Mutating a minibinder against a viral macro domain

The target is a macro domain-containing protein from Herelleviridae, possibly one domain of a longer chain: MNYKEYNGDLFDAPKEYVLAHCISVDAEMGAGIAKEVSKRMGGRDYINSHIRPYTSNSTCVKSNLKDGRIVYNLVTKNRYYQKPSYDSLERSLYELKNQLLNTELKDDEQIKLAMPRIGSGLDRLTWRKVRKMIKRVFEDTDVDILVYYLN

The starting binder is: NESERKEEIKEKIKILKELRKILKKFIRKLKKSKDPKKRRQIIEDIIEVIALMTETIEEIIELL

Backbone model:
């Protein structure tokens, strides 16, 4: 597993990087980075047809931005204003890992994953603990992880 | 150190402002809602957001 943090805009990640970010079962996506993800997917209509039907039964819902970029939506809480548990975040990260490793791969292709500092901000989890969790979940893989943050 | 503490306070104030926006949304939804079940759920959402704001305020006070 390769891991780097980068001071920059998540959406400037190289095109070969798939994205991950956190959402809630209610799929509001109305605050923080999720609001930008929503716009780039197609807004409320897209969410209601491609994301919301699956958030009650899955902790990781795959979708696409308008430009075709793959996005993994980690479902960590019921309502968008709530605080997720570390346990719920860890479960969603393991499901993300499972979906990534079961993706169609050539032997020489490395999975490239970009995400914001998930669990921080409105989610109010401690980034140091979440960073350690991400590294633990992916340590037995060759996944290339970029974490983007803005000052 | 003092610099890290000040930055933590600034971040919690940002979270508090975001929670305030969410509270205002639920209050508007309550004013428009007529279904008793929906109104009860919105009131529960309001109570939970207020509890989160209170917790955030207490955390700020502890950092002062």
């Amino acid at each position: 597993m390769n891991y780097k943090e980068y001071n920059g805009d998540l959406f400037d990640a190289p095109k070969e990087y798939v994205l991950a970010h956190c959402i809630s079962v209610d799929a509001e996506m109305g605050a923080g980075i999720a609001k930008e993800v929503s716009k780039r997917m197609g807004g409320r209509d897209y969410i209601n047809s491609h994301i919301r039907p699956y958030t009650s039964n899955s902790t990781c819902v795959k979708s696409n931005l308008k430009d075709g970029r793959i996005v993994y939506n980690l479902v960590t809480k019921n309502r968008y204003y709530q605080k997720p548990s570390y346990d719920s975040l860890e479960r969603s990260l393991y499901e993300l890992k499972n979906q990534l490793l079961n993706t169609e791969l050539k032997d020489d292709e490395q999975i490239k994953l970009a995400m914001p500092r998930i669990g921080s901000g409105l989610d109010r989890l401690t980034w140091r603990k979440v960073r350690k969790m991400i590294k633990r979940v992916f340590e037995d893989t060759d996944v290339d992880i970029l974490v983007y943050y803005l000052n | 150190n003092e610099s890290e503490r000040k930055e933590e306070i600034k971040e919690k104030i940002k979270i508090l402002k975001e929670l305030r926006k969410i509270l205002k949304k639920f209050i508007r939804k309550l004013k428009k809602s007529k279904d008793p079940k929906k109104r009860r759920q919105i009131i529960e959402d309001i109570i939970e957001v207020i509890a989160l704001m209170t917790e955030t305020i207490e955390e700020i006070i502890e950092l002062l």

Every structure here is computed, and every verdict on binding is inferred from those structures, with nothing measured.

Problem. Our first baseline is the starting binder. Its L19, in helix 1, packs against target L122. In helix 2, D45 forms a salt bridge with target R79 and both hydrogen-bonds to and rests against target Y81, while E55 has no lasting contact. Do L19→V, D45→E and E55→A undermine what the baseline does well?

Solution. Yes, predicted binding falls sharply, and the mutant has no reliable docking position. Valine may be too short, or glutamate too long to repeat aspartate's bonds, but we cannot separate the causes.

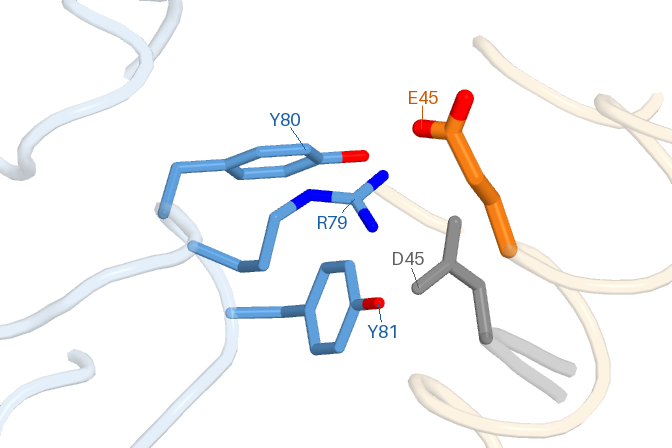
D45→E near target R79, Y80 and Y81, with the old side chain gray, the new one orange and target residues blue. Here and below, any dashes link polar atoms that lie close in one sampled model; only those that persist from model to model count as bonds in the text.

Problem. Binder E18, in helix 1, grazes target A31. In helix 2, I47 has no stable contact, and E48 packs against and hydrogen-bonds to target Y81 and Q82. Could E18→Q, I47→T and E48→Q weaken the interaction?

Solution. Unlikely; they should strengthen it, and this mutant becomes the baseline. Q48 keeps the hydrogen bonds and the packing on Y81, Q18 brushes target L122, and T47 stays uninvolved. Binder K25 gains a salt bridge to target E28. Glutamine can hydrogen-bond without a charge, and shedding negative charge may help near E28, though no mutation is tested alone.

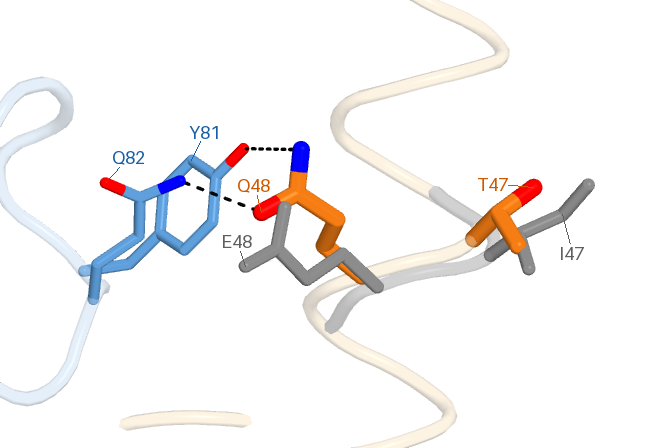
E48→Q and I47→T, with target Y81 and Q82.

Problem. Binder K25, in helix 1, now pairs with target E28, and D45 holds target R79 and Y81. After K25→I and D45→M, does predicted binding go down?

Solution. Yes, a long way, and no dependable complex emerges. Both replacements are hydrophobic and cannot form salt bridges, which probably explains the loss.

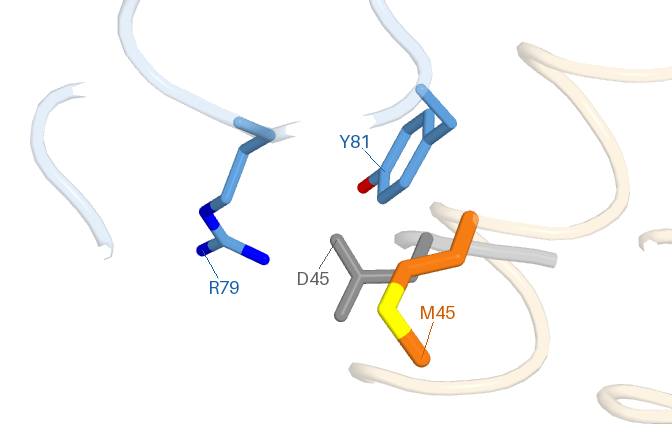
D45→M beside target R79 and Y81.

Problem. Binder I15, in helix 1, lies against target G121 and R124. In helix 2, V49 packs on target Y81 and E59 forms a salt bridge with R124. Do I15→V, V49→I and E59→R undermine the baseline?

Solution. Yes, severely in the prediction. V15 touches only R124, I49 still meets Y81, and R59 finds no partner. Binder E55 also loses a salt bridge to R124. Putting a positive charge near the target's arginine is a plausible cause, but the other mutations may contribute.

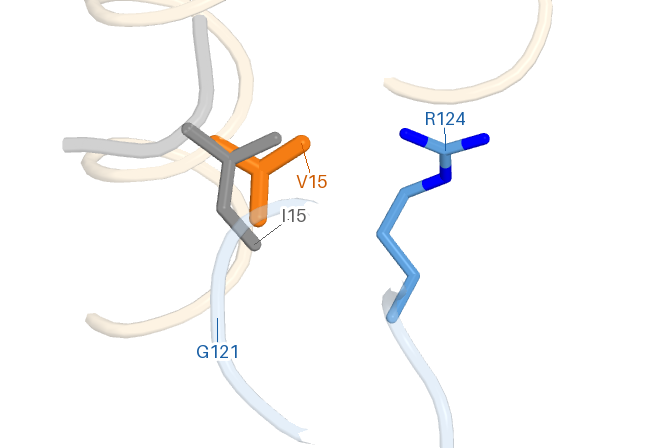
I15→V with target G121 and R124.

Problem. Binder I15 rests on target G121 and R124, while K34, in the loop between the helices, has no regular partner. Could I15→T and K34→T weaken the interaction?

Solution. Yes, they likely do. T15 keeps R124 but loses G121, and T34 makes no lasting contact. Threonine's hydroxyl may suit this packing site less well than a nonpolar group.

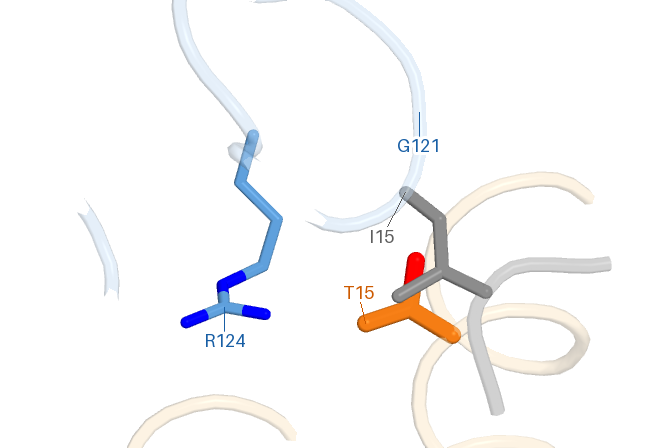
I15→T with target G121 and R124.

Problem. Binder I15 meets target G121 and R124, and L52, in helix 2, packs against target Y81. After I15→V and L52→G, does predicted binding drop?

Solution. No, it rises, and both mutations enter the baseline. V15 holds G121 and R124, G52 just brushes R124, and binder E55 and E59 lose their salt bridges to that arginine. These contacts do not explain the gain, though removing leucine's bulk might let the helices settle better. Valine at 15 also appears in an earlier, much poorer mutant, so its companions matter.

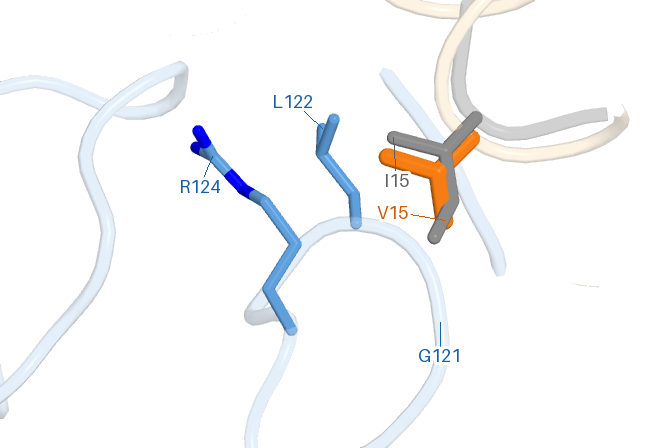
I15→V with target G121, L122 and R124.

Problem. Neither binder K24, in helix 1, nor D35, in the loop, touches the target consistently. Do K24→M and D35→S undermine the baseline?

Solution. No, the mutant keeps pace in the prediction, and the baseline stays. M24 and S35 also remain out of contact, which is probably why losing the charges matters little.

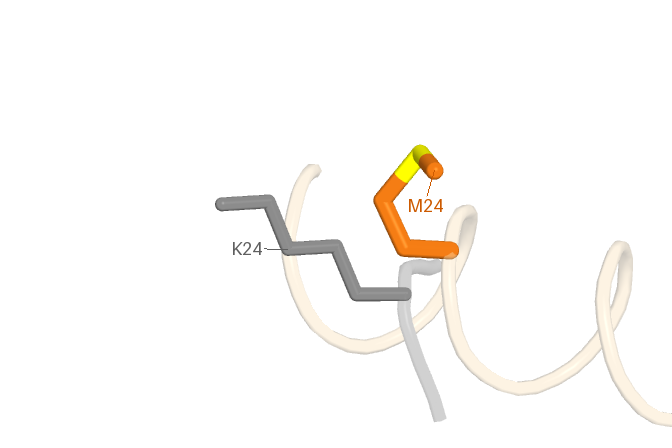
K24→M, with no target residue near enough to draw.

Problem. Binder K10, in helix 1, and P36, at the start of helix 2, have no stable target partners. Could K10→R and P36→G weaken the interaction?

Solution. Unlikely; it should stay similar, so we keep the baseline. Neither new residue engages the target. Arginine preserves the charge, and the start of the helix seems to tolerate a more flexible residue.

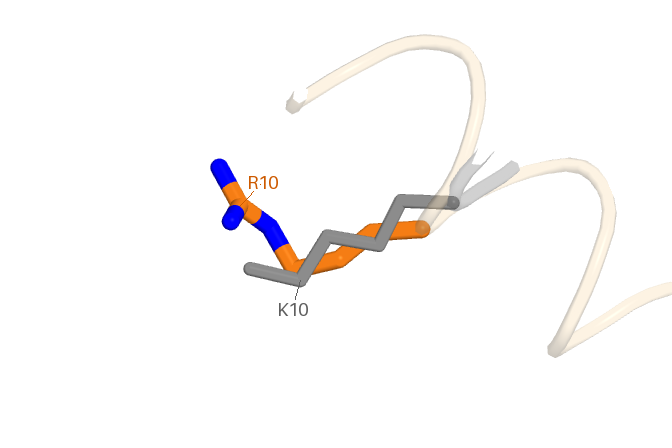
K10→R, with no target residue within drawing range.

Problem. Binder F26, in helix 1, packs against target Y80 and Y81, while D45 bonds to target R79 and Y81. After F26→V and D45→F, does predicted binding go down?

Solution. Yes, steeply, and the binder cannot be placed with confidence. Valine offers the tyrosines much less surface, and a ring at 45 presumably cannot replace a carboxylate's polar bonds.

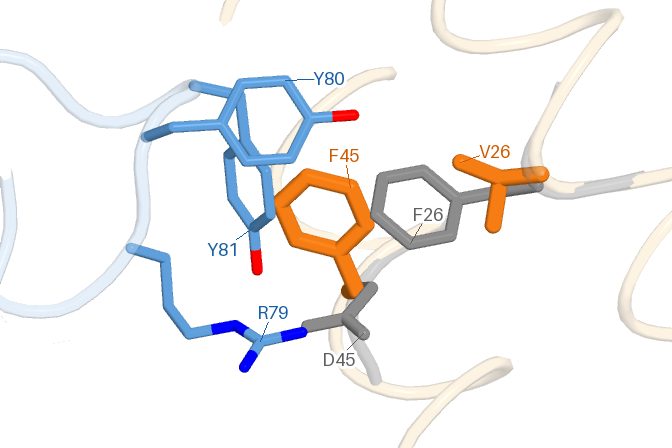
D45→F and F26→V laid onto the baseline's pose, with target R79, Y80 and Y81.

Problem. Binder V15 packs on target G121 and R124, and G52 lightly touches R124. Do V15→D and G52→Y undermine the baseline?

Solution. Yes, the predicted loss is large, with no trustworthy binding position. Aspartate might seem a natural partner for arginine, but it brings charge into a packing site. Tyrosine may also be too bulky at 52.

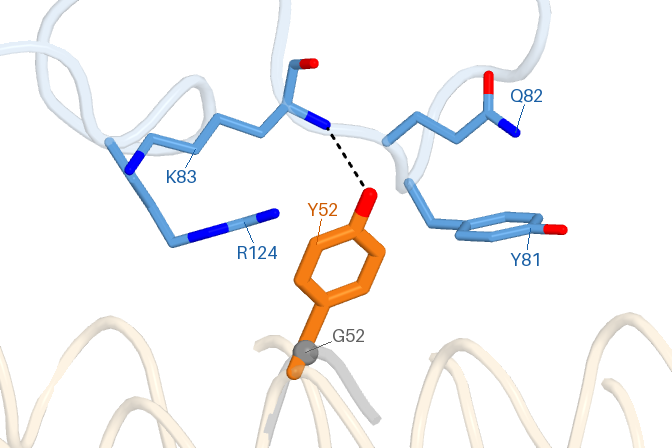
G52→Y near target Y81, Q82, K83 and R124.

Problem. Binder F26 leans on target Y80 and Y81, and D45 links target R79 and Y81. Could F26→V and D45→E weaken the interaction?

Solution. Yes, they likely weaken it greatly. V26 only grazes Y80. E45 touches both tyrosines but hydrogen-bonds to Y80 instead, and the R79 salt bridge is gone. Binder I22 and V49 leave Y81, and Q48 loses its bond to target Q82. Binder E55 regains target R124, apparently too little compensation. Keeping the charge at 45 does not guarantee keeping the geometry.

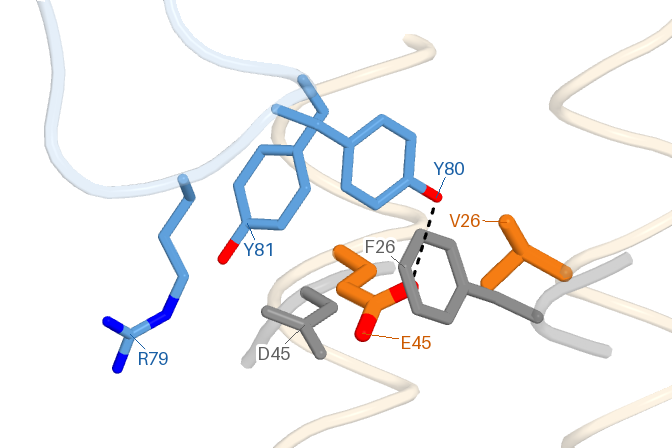
D45→E and F26→V with target R79, Y80 and Y81.

Problem. Binder I22, in helix 1, spans target Y80, Y81 and L122, and V49 sits against Y81. After I22→V and V49→T, does predicted binding fall?

Solution. Yes, it falls. V22 retains the tyrosines but loses L122, and T49 hardly meets Y81. Reach at 22 and nonpolar character at 49 both seem useful, though we cannot divide the cost between them.

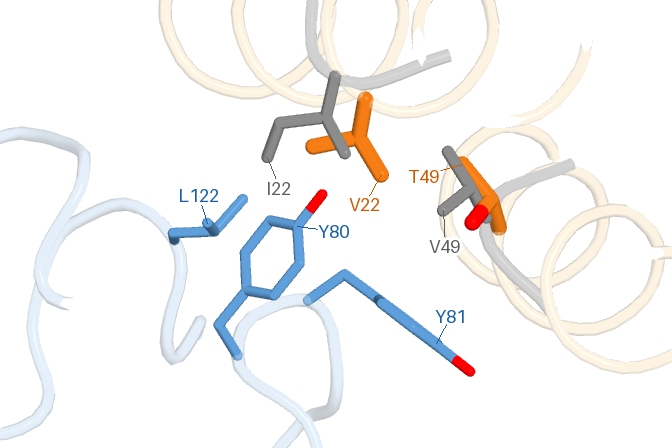
I22→V and V49→T with target Y80, Y81 and L122.

Problem. Binder F26 covers target Y80 and Y81, while Q41, in helix 2, brushes target R79. Do F26→P and Q41→E undermine the baseline?

Solution. Yes, predicted binding is much poorer. P26 scarcely touches Y80, and E41 forms no lasting pair with R79. Binder I22 loses target L122, and Q48 its bond to target Q82. Proline removes the aromatic ring and probably distorts the helix too.

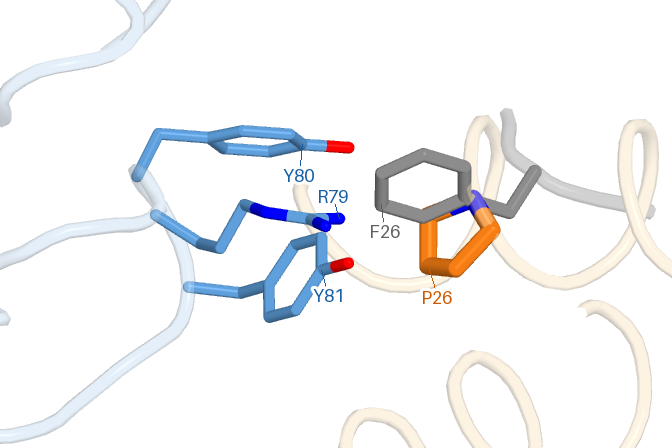
F26→P with target R79, Y80 and Y81.

Problem. Binder F26 contacts target Y80 and Y81, while Q41 and G52 graze target R79 and R124, respectively. Could F26→M, Q41→I and G52→P weaken the interaction?

Solution. Yes, probably by a wide margin. M26 reaches only Y81, I41 loses contact, and P52 still grazes R124. Binder I22 slips off Y81, and Q48 hydrogen-bonds to Y81 in place of target Q82. Methionine may be a poor substitute for a flat ring, but proline within helix 2 is another suspect.

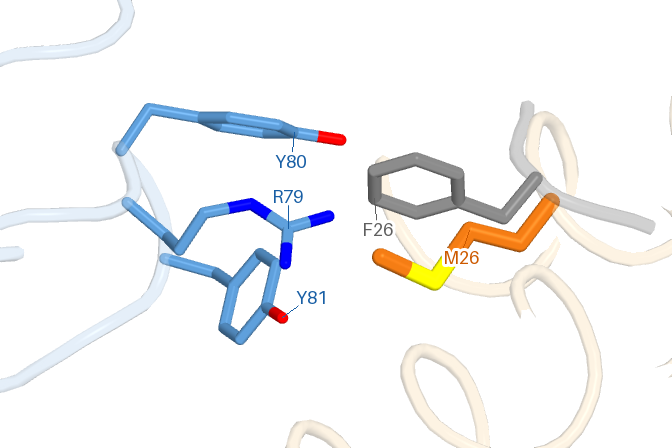
F26→M with target R79, Y80 and Y81.

Problem. Binder L19 packs against target L122 and R124, and E55 just reaches target K83. After L19→V and E55→Q, does predicted binding go down?

Solution. Yes, drastically, and the binder shifts position. V19 only skims R124, while Q55 packs on K83. Binder E8 and K12 find target T126, with K12 also bonding to the backbone of target L125. However, binder I22 and F26 lose target Y80, and I22 loses L122. Leucine's length may hold helix 1 in place, and the new contacts apparently cannot replace the old.

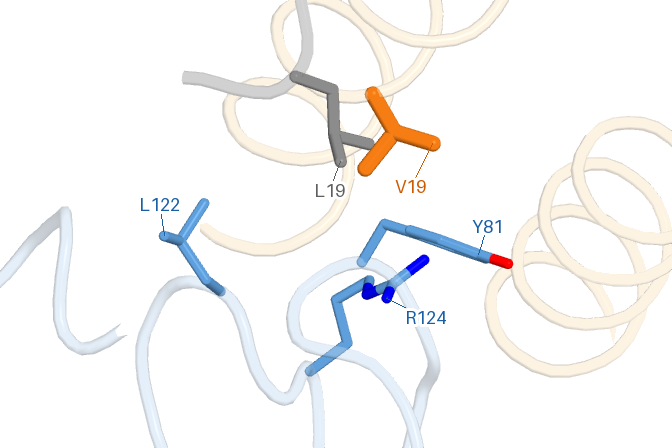
L19→V with target Y81, L122 and R124.

Problem. Binder V15 rests against target G121 and R124, and D45 bonds to target R79 and Y81. Do V15→I and D45→K undermine the baseline?

Solution. Yes, heavily in the prediction, leaving no convincing docked arrangement. Isoleucine fits at 15 in earlier baselines, so suspicion falls on lysine, whose positive charge would repel R79.

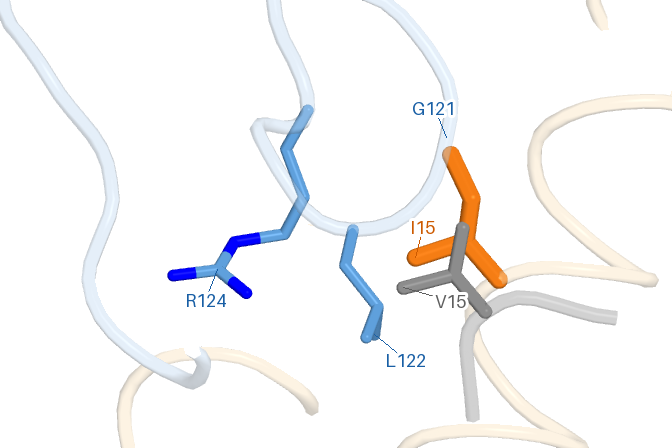
V15→I with target G121, L122 and R124.

Problem. Binder K34, in the loop, has no stable contact, and T56, in helix 2, lightly touches target R124. Could K34→T and T56→L weaken the interaction?

Solution. Unlikely; they should strengthen it, and both join the baseline. Neither new residue holds the target, but binder V15 now also packs against target L122. Leucine favors helices more than threonine does and might steady the binder, though the contacts leave the cause open.

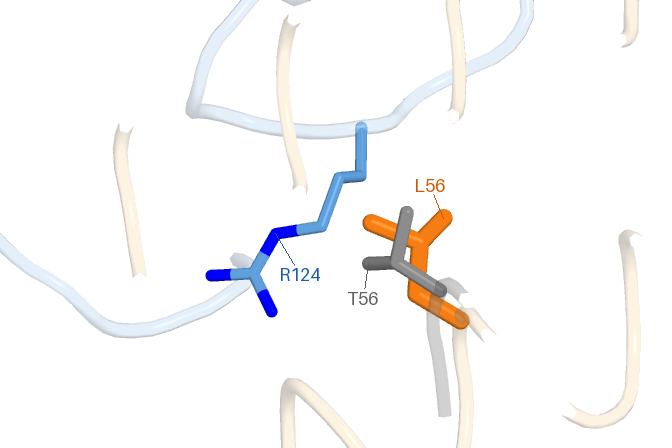
T56→L near target R124.

Problem. Binder S3, early in helix 1, and D35, in the loop, make no regular target contact. After S3→E and D35→S, does predicted binding decline?

Solution. No, it stays about level, and the baseline stands. E3 and S35 likewise sit outside the interface, probably too far away to matter.

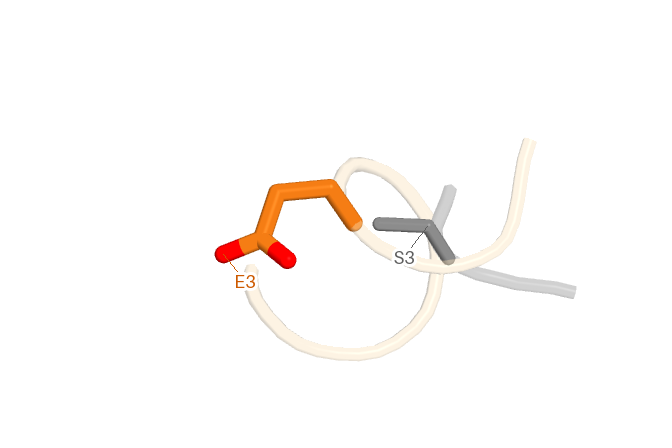
S3→E, with no target residue close enough to show.

The best design carries I15→V, E18→Q, K34→T, I47→T, E48→Q, L52→G and T56→L. It is predicted to bind far better than the start, with a confidently modelled interface: NESERKEEIKEKIKVLKQLRKILKKFIRKLKKSTDPKKRRQIIEDITQVIAGMTELIEEIIELL

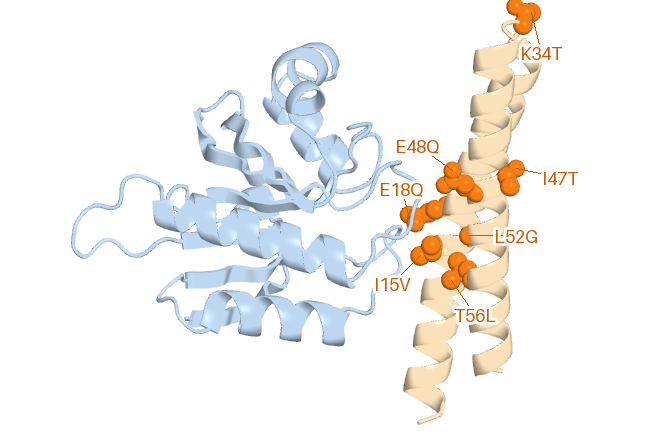
The whole final complex, with the target pale blue, the binder pale orange and side chains that differ from the start as orange spheres.

What does this target want? The predictions favor a binder that surrounds target Y81 and its neighbor Y80 with nonpolar side chains: an aromatic F26, a full-length I22 and, against Y81, V49. Binder V15 and L19, helped by I22, extend that packing to the target loop containing G121, L122 and R124. Aspartate at 45 bonds to target R79 and Y81, and glutamine at 48 hydrogen-bonds to target Q82. Binder E59 ends up paired with target K83, and glycine serves well at 52.

The predictions argue against replacing D45, even with glutamate, shrinking 19, 22 or 26, making 15 or 49 polar, reversing the charge at 59, or placing proline within a helix or tyrosine at 52. Each warning comes from combined mutations, so the individual effects remain inferences. Binder positions 3, 10, 24, 35 and 36 appear to tolerate change, with little predicted gain.